# Minibinder design against a clostridial GNAT family acetyltransferase

A histidine on a loop of the target, a GNAT family acetyltransferase from Clostridia, meets the starting minibinder through both packing and main-chain hydrogen bonding. Nearby lie a largely nonpolar pocket and a surface rich in glutamate and arginine. All structures and binding outcomes here are computed predictions, not experimental measurements.

Target sequence: MELIKVEIKDADRLAPLVAAFRTQLRSYKGIKSQPNIEAGKEEAIEFLESGFPIYAVEDNGSFTGYIICRIDEPCLWVEHIFVCEEYRRKGIATMLFKKAEEIAESMGEETVYNYVHPNNENMIQFLRSKGYSVLNMIEIRKPYKDEKLTTTIQVGKETFDY

Starting binder: MPEYKFRYIPSVRDPNATQEHLRELAERHAAELRAEGFTAVVEDEEDSAVVVAQDPDGNLWRFRFPVNFI

The predicted pose of the binder on its target:
């Protein structure tokens, strides 16, 4: 397995993984969807052209996982991270996340930043296993008109709708 | 795919953002561009909205407003 920097010429190879990432995000809210490979390709190209690095792990000519890093100086955010289901628990996410940390270190930073959905328990456990134990900030908003949220989360003494 | 001069791809961090909210953000940005002399239109996409614009010199610009989190 080899970590490579993704270039525009690699966008067709990356597109299915970005499409799968989008399907996974929808599933956290109980939405089933089909992958949209063309949209995945367009999104990958737009990130690259915006100057946000993308790295992928290649195994036998196939991409097995990728990371997109958003750089808002001085901060690096993990914008996307995804590992194909059949390649999970093989250290691929660790390779990808280490690359993001190396980029942040080259910028003079000690950490990367993550916006994680509360239902992504596997990502939370992964990040904690890498020493990411600090809850930095929560974002709170008013409900949208007629919005119906059916889950809750407790932060300290307060309960918030999800 | 047309040749675009991408300037920025902001991220929307709201997992529950609706297509209407994404379009509203894109329309607001398009209005700002029109005030600066661009032509601009908004296109819906799955889990995003896109501003397709042209500056006064004829260059094409594309701004995508995707929902992103991990």
């Amino acid at each position: 397995m080899e970590l490579i920097k993704v270039e525009i010429k690699d966008a067709d190879r990356l597109a299915p993984l970005v499409a799968a990432f989008r399907t996974q995000l929808r599933s956290y809210k109980g939405i089933k969807s089909q992958p949209n490979i063309e949209a995945g390709k367009e999104e990958a190209i737009e990130f690259l052209e915006s100057g946000f690095p993308i790295y992928a792990v290649e195994d036998n000519g196939s991409f097995t996982g990728y990371i997109i890093c958003r750089i808002d100086e001085p901060c690096l955010w993990v914008e996307h991270i995804f590992v194909c289901e059949e390649y999970r628990r093989k250290g691929i996410a660790t390779m990808l996340f280490k690359k993001a940390e190396e980029i942040a270190e080259s910028m003079g930073e000690e950490t990367v930043y993550n916006y994680v959905h509360p239902n992504n328990e596997n990502m939370i456990q992964f990040l904690r296993s890498k020493g990411y134990s600090v809850l930095n900030m929560i974002e709170i908003r008013k409900p949208y008109k007629d919005e119906k949220l059916t889950t809750t989360i407790q932060v300290g003494k307060e309960t918030f709708d999800y | 795919m047309p040749e675009y001069k991408f300037r920025y791809i902001p991220s929307v961090r709201d997992p529950n953002a609706t297509q209407e909210h994404l379009r509203e953000l894109a329309e607001r940005h398009a209005a700002e561009l029109r005030a600066e002399g661009f032509t601009a239109v908004v296109e819906d996409e799955e889990d995003s909205a896109v501003v397709v614009a042209q500056d006064p010199d004829g260059n094409l610009w594309r701004f995508r407003f995707p929902v992103n989190f991990i």

Every substitution is in the binder, and target residues are marked as such. Each variant is compared with its parent, the best design up to that point.

1. The variant has aspartate in place of Val67, whose backbone hydrogen-bonds to target Arg22, and tryptophan in place of Ile70, which fills the pocket lined by target Val78, His80, Ile81, Asn114, Val116 and Met123. Predicted binding is reduced, and no reliable pose emerges. The indole may be too large for the pocket, though the new charge could also be responsible.

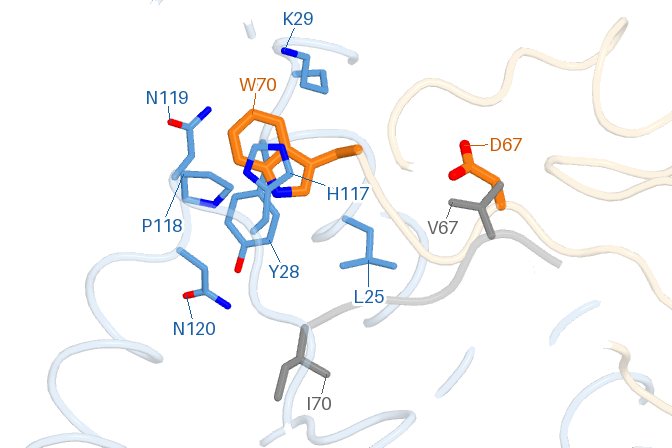
Tryptophan in place of Ile70 and aspartate in place of Val67, laid onto the parent's pose near target Leu25, His117 and Asn120, with old side chains gray, new ones orange and target residues blue. Only one of the repeated predictions is pictured each time, with dashes for its possible hydrogen bonds; the text follows the consensus of the predictions, so the two can differ.

2. Phenylalanine in place of Ile70 changes only the C-terminal pocket residue. Predicted binding is essentially unchanged. The ring lies against target Phe21, Glu79, His80 and Tyr115 and the backbone still bonds to target His117, so the new packing may offset the lost aliphatic contacts.

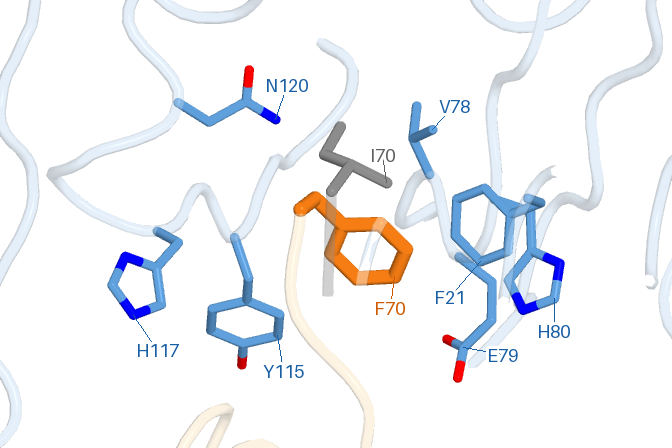
Phenylalanine in place of Ile70, with target Phe21, Glu79, His80, Tyr115 and His117.

3. This variant combines tryptophan in place of Phe6, tyrosine in place of Arg64, lysine in place of Phe69 and phenylalanine in place of Ile70 at the pocket. Phe6 has no steady partner, Arg64 forms salt bridges with target Glu42 and Glu46, and Phe69 rests against target Leu25, Tyr115 and His117. The set is predicted to be damaging, and the binder cannot be placed with confidence. Since Phe70 is tolerated alone, losing the arginine's charge or the ring at 69 is a plausible cause.

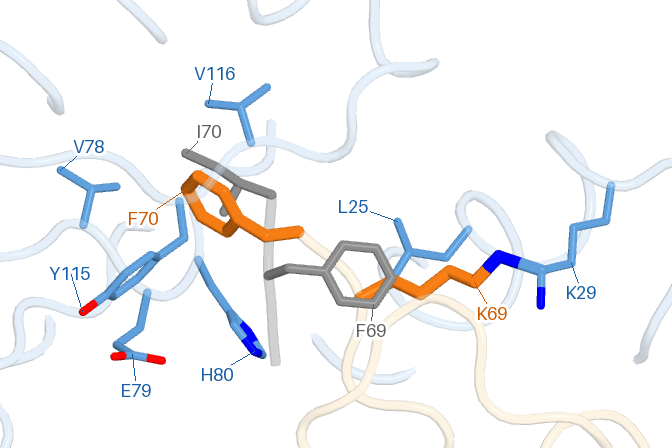
Phenylalanine in place of Ile70 and lysine in place of Phe69, with target Leu25, Lys29, His80 and Tyr115.

4. Histidine in place of Phe6 alters a first-strand position with no lasting target contact. It is predicted to be tolerated. His6 meets target Glu42, Glu46 and Glu49, and binder Tyr8 gains contacts, but losses elsewhere, including the bridge from binder Arg62 to target Glu46, may cancel the gain.

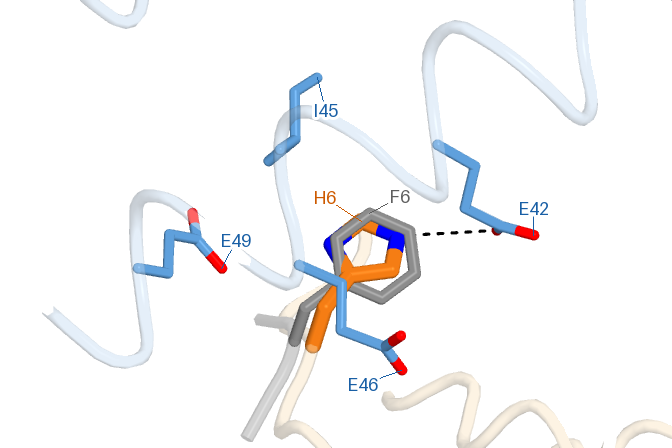
Histidine in place of Phe6, with the parent laid onto the new pose beside target Glu42, Glu46 and Glu49.

5. Tyrosine in place of Phe6 comes with phenylalanine in place of Asn68, a loop residue that hydrogen-bonds to target Arg22, Glu79 and His80. Predicted binding is reduced, and the pose is uncertain. A phenyl ring cannot reproduce an amide's hydrogen bonds, which makes position 68 the likelier cause.

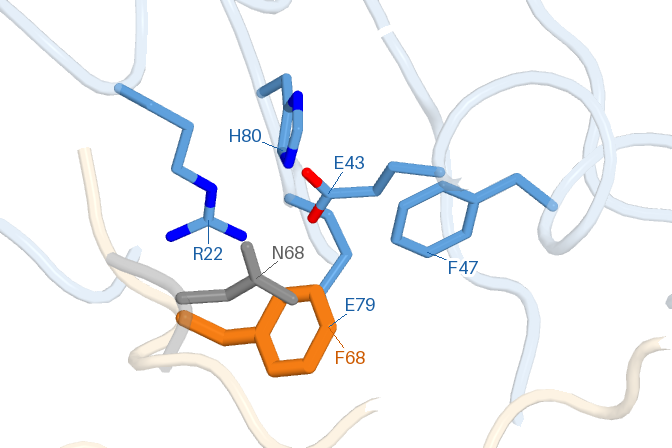
Phenylalanine in place of Asn68, with target Arg22, Glu79 and His80.

6. The substitutions are threonine in place of Tyr8, valine in place of Ile9, glutamate in place of Asp47 and arginine in place of Pro66. Tyr8 grazes target Arg70, to which the Ile9 backbone bonds; Asp47 pairs with target Arg26; and Pro66 scarcely reaches target Arg22 and Glu43. Predicted binding is improved, and this variant becomes the parent. Val9 and Glu47 keep the old contacts, Thr8 packs against target Phe52, and Arg66 forms a salt bridge with target Glu43 despite lying near target Arg22. That bridge may contribute, but this variant alone cannot assign credit.

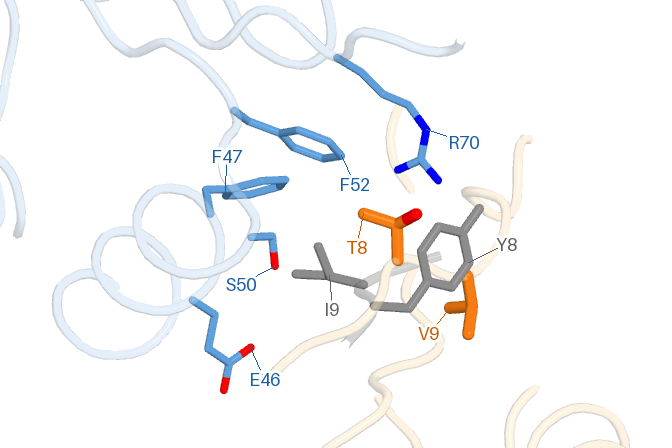
Threonine in place of Tyr8 and valine in place of Ile9, with target Phe47, Phe52 and Arg70.

7. The fourth strand receives asparagine in place of Phe63, which has no steady target contact, and proline in place of Val67, whose backbone bonds to target Arg22. The pair is predicted to be advantageous and is carried forward. Contacts at these positions stay the same and do not explain the gain. Binder Arg7 now engages target Glu46 and Glu49, perhaps reflecting a shift in how the sheet sits.

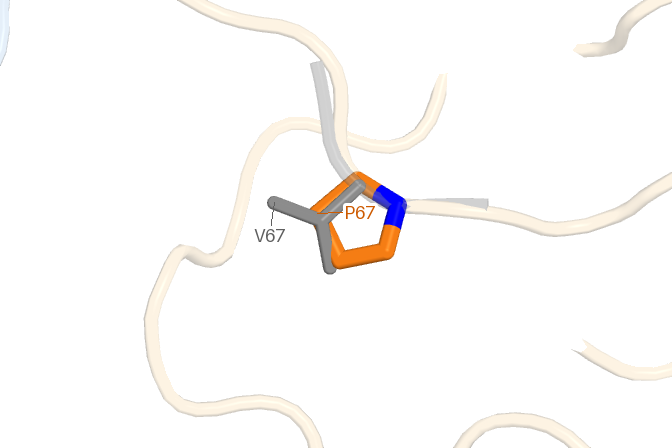
Proline in place of Val67, with no target residue near enough to be drawn.

8. Threonine in place of Pro10 changes a first-strand residue whose backbone bonds to target Arg70. Predicted binding is improved, making this the new parent. Thr10 itself only brushes that arginine, but neighbouring Ser11 gains hydrogen bonds to target Arg70 and Glu79, and binder Arg62 regains its bridge to target Glu46. Removing the proline's constraint may let the strand settle better.

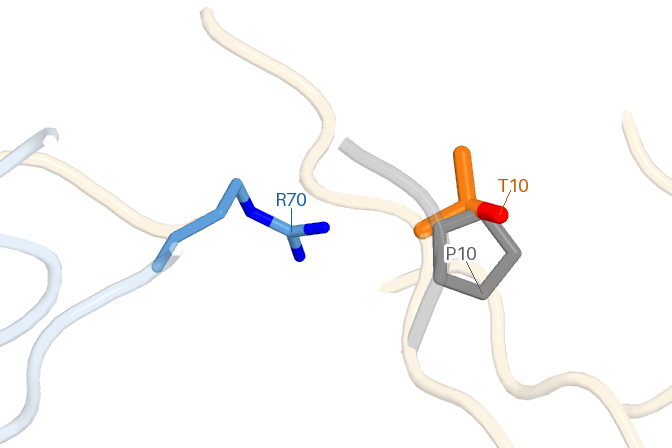
Threonine in place of Pro10, beside target Arg70.

9. The loops take proline in place of Arg13, tyrosine in place of Asp14, leucine in place of Glu46 and proline in place of Glu47. In the parent, Arg13 pairs with target Glu79, Asp14 with target Arg141, and the glutamates with target Arg26. Predicted binding is greatly reduced, with no dependable pose. Removing these complementary charges probably costs much, and the prolines may also distort the loops.

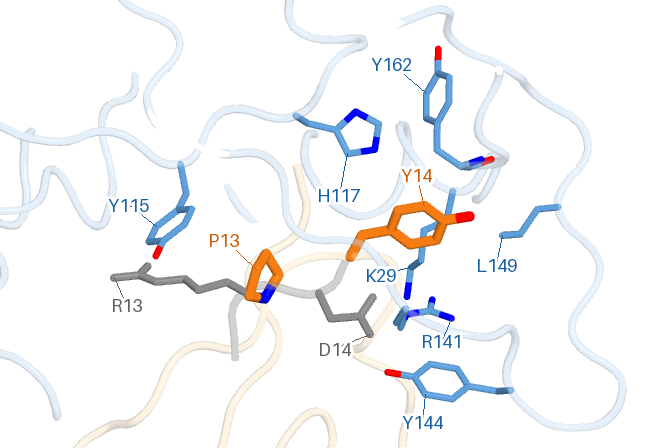
Tyrosine in place of Asp14 and proline in place of Arg13, laid onto the parent's pose near target Tyr115, Arg141 and Tyr144.

10. Aspartate in place of Asn16 accompanies methionine in place of Glu46. Asn16 lightly touches a patch including target Lys29 and Glu147, while binder Glu46 pairs with target Arg26. The combination is predicted to be damaging. Asp16 gains a bridge to target Lys29 but sits near target Glu147, and Met46 merely grazes target Asn36. Repulsion, the lost arginine pairing or both may outweigh the new bridge.

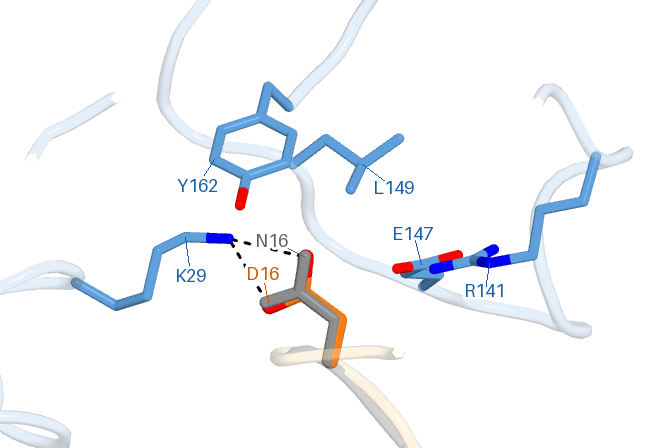
Aspartate in place of Asn16, with target Lys29, Arg141 and Glu147.

11. This variant carries arginine in place of Glu3, isoleucine in place of Val9, methionine in place of Ser11 and glutamate in place of Asn68. Glu3 has no steady partner, Val9 packs against target Glu46, Phe47 and Phe52, and Ser11 and Asn68 hydrogen-bond to target Glu79 and its neighbours. Predicted binding is sharply reduced. Contacts at 3 and 9 are the same, but Met11 loses the serine's hydrogen bonds. Glu68 pairs with target Arg22 while approaching target Glu43 and Glu79, so lost bonds and crowded negative charge are likely causes.

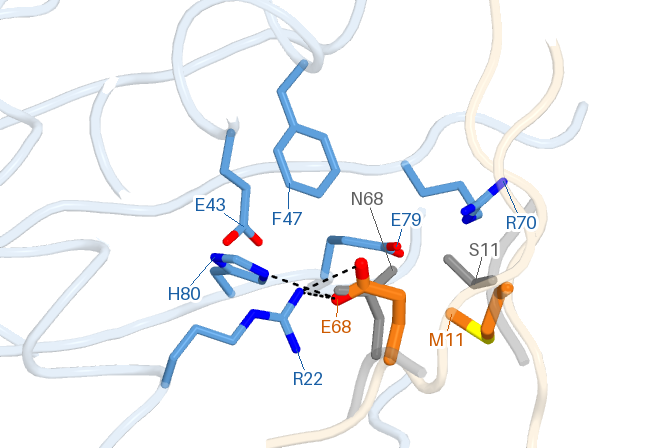
Glutamate in place of Asn68 and methionine in place of Ser11, with target Arg22, Glu43, Arg70 and Glu79.

12. Proline in place of Arg66 restores the starting residue where the arginine lies against target Arg22 and pairs with target Glu43. The reversal is predicted to be severely damaging. Pro66 hardly reaches target Arg22, and binder Arg7 loses its bridge to target Glu46. This isolates position 66, where the arginine's reach and charge appear to outweigh the nearby like charge.

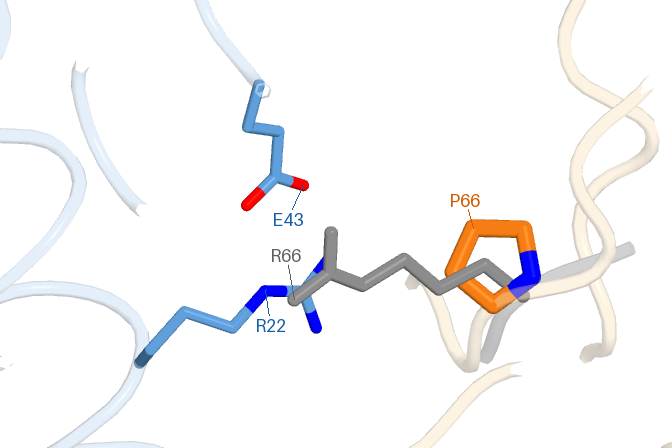
Proline in place of Arg66, with target Arg22 and Glu43.

13. Leucine in place of Lys5, a loop residue without steady target contact, joins isoleucine in place of Val9, which rests on target Glu46, Phe47 and Phe52. Predicted binding is about unchanged. Ile9 keeps those partners and the backbone bond to target Arg70, suggesting that either β-branched side chain fits.

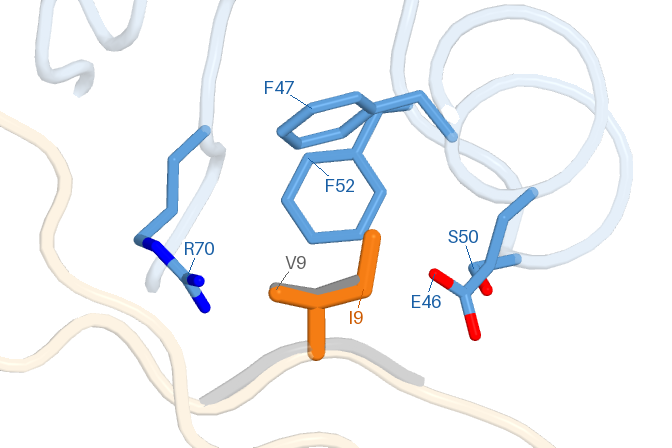
Isoleucine in place of Val9, with target Glu46, Phe47, Phe52 and Arg70.

14. Here the binder has glutamate in place of Pro2, tyrosine in place of Thr8, isoleucine in place of Val9 and valine in place of Pro67. Pro2 has no steady partner, Thr8 skims target Ser50 and Phe52, Val9 covers the adjoining patch, and the Pro67 backbone bonds to target Arg22. The set is predicted to be tolerated. Tyr8 packs against target Phe52 and bonds to target Arg70, Ile9 adds target Ser50, and Val67 keeps the backbone bond. The earlier gains therefore seem not to depend strictly on Thr8, Val9 or Pro67.

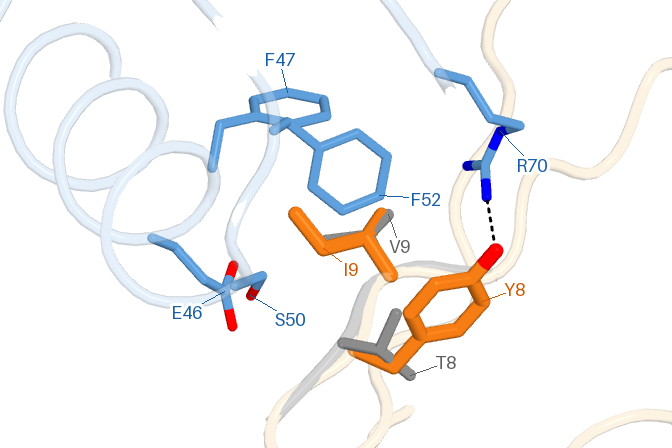
Isoleucine in place of Val9 and tyrosine in place of Thr8, with target Ser50, Phe52 and Arg70.

15. The substitutions are glutamine in place of Arg13, lysine in place of Ala17, histidine in place of Arg62 and lysine in place of Arg64. Arg13 pairs with target Glu79, Ala17 grazes target Tyr144, and the other arginines pair with target Glu46. Predicted binding is reduced. Lys64 keeps its bridge and Lys17 bonds to target Tyr144, but Gln13 and His62 form no salt bridges, which probably accounts for the decline.

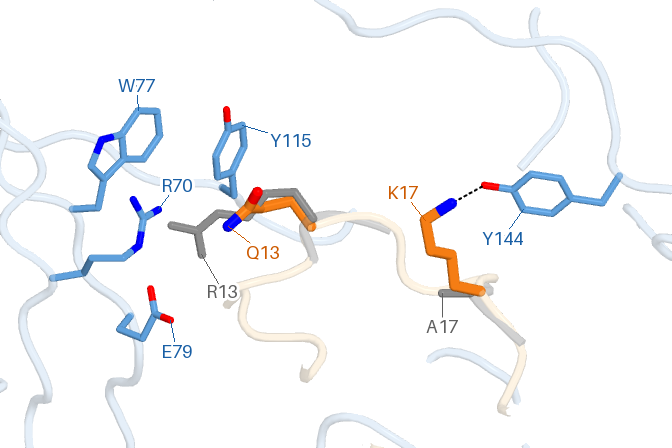
Glutamine in place of Arg13 and lysine in place of Ala17, with target Glu79, Tyr115 and Tyr144.

16. Phenylalanine in place of Glu47 changes a loop residue that packs and pairs with target Arg26. The substitution is predicted to be damaging. The ring still lies against the arginine, but the salt bridge is gone, suggesting that packing cannot stand in for charge here.

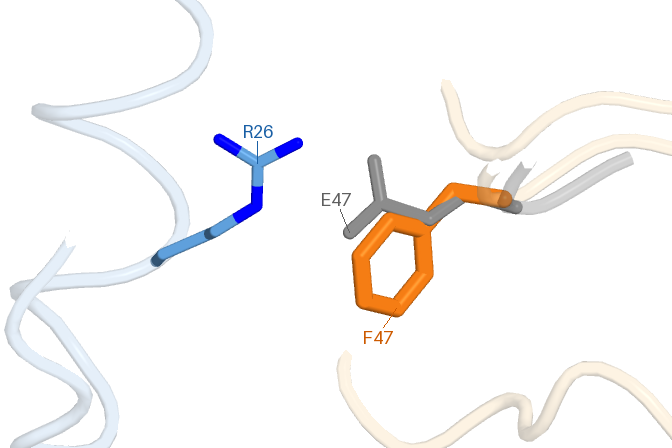
Phenylalanine in place of Glu47, beside target Arg26.

17. Glutamate in place of Pro15 alters the loop where it rests on target His117. Predicted binding is greatly reduced. Glu15 packs and hydrogen-bonds with target Lys29 and His117, so its own contacts do not explain the result. Binder Val9 loses touch with target Phe52, and Ile70 loses a backbone bond to target Asn120, hinting that the proline's rigidity helps position the wider interface.

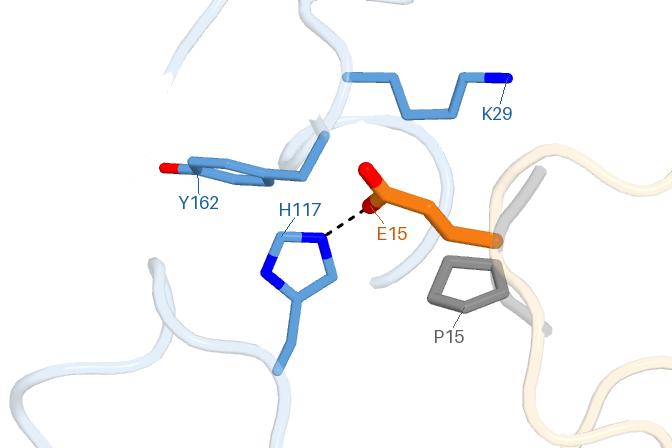
Glutamate in place of Pro15, with target Lys29, His117 and Tyr162.

The best design overall is variant 8, whose predicted binding is greatly improved over the start and whose modelled interface is confident. It carries Thr8, Val9, Thr10, Glu47, Asn63, Arg66 and Pro67.

Final binder: MPEYKFRTVTSVRDPNATQEHLRELAERHAAELRAEGFTAVVEDEEESAVVVAQDPDGNLWRNRFRPNFI

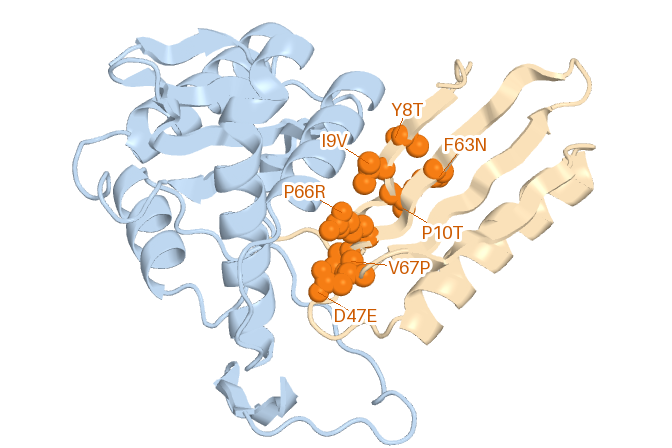
The whole final complex, with the target pale blue, the binder pale orange and side chains that differ from the start as orange spheres.

Against this target, the predictions favor charges matched patch by patch. The clearest cases are binder Arg66 facing target Glu43 and an acid at binder position 47 facing target Arg26. Combined substitutions also support, less directly, positive side chains at 13 for target Glu79 and at 62 and 64 for target Glu46, and acids at 14 for target Arg141 and at 46 for target Arg26.

Around target Glu79, the predictions favor small, neutral hydrogen-bonding residues, Ser11 and Asn68. The binder's tail supplies nonpolar packing through Phe69 and isoleucine or phenylalanine at 70, while valine or isoleucine at 9 suits target Phe47 and Phe52. Proline is favored at 15, against target His117, but threonine is preferred to it at 10.

The changes to avoid are proline at 66, glutamate at 15 and nonpolar replacements for the salt-bridging residues. Phenylalanine or glutamate at 68, methionine at 11, aspartate at 67, lysine at 69 and tryptophan at 70 are also suspect, although each appears only alongside other substitutions.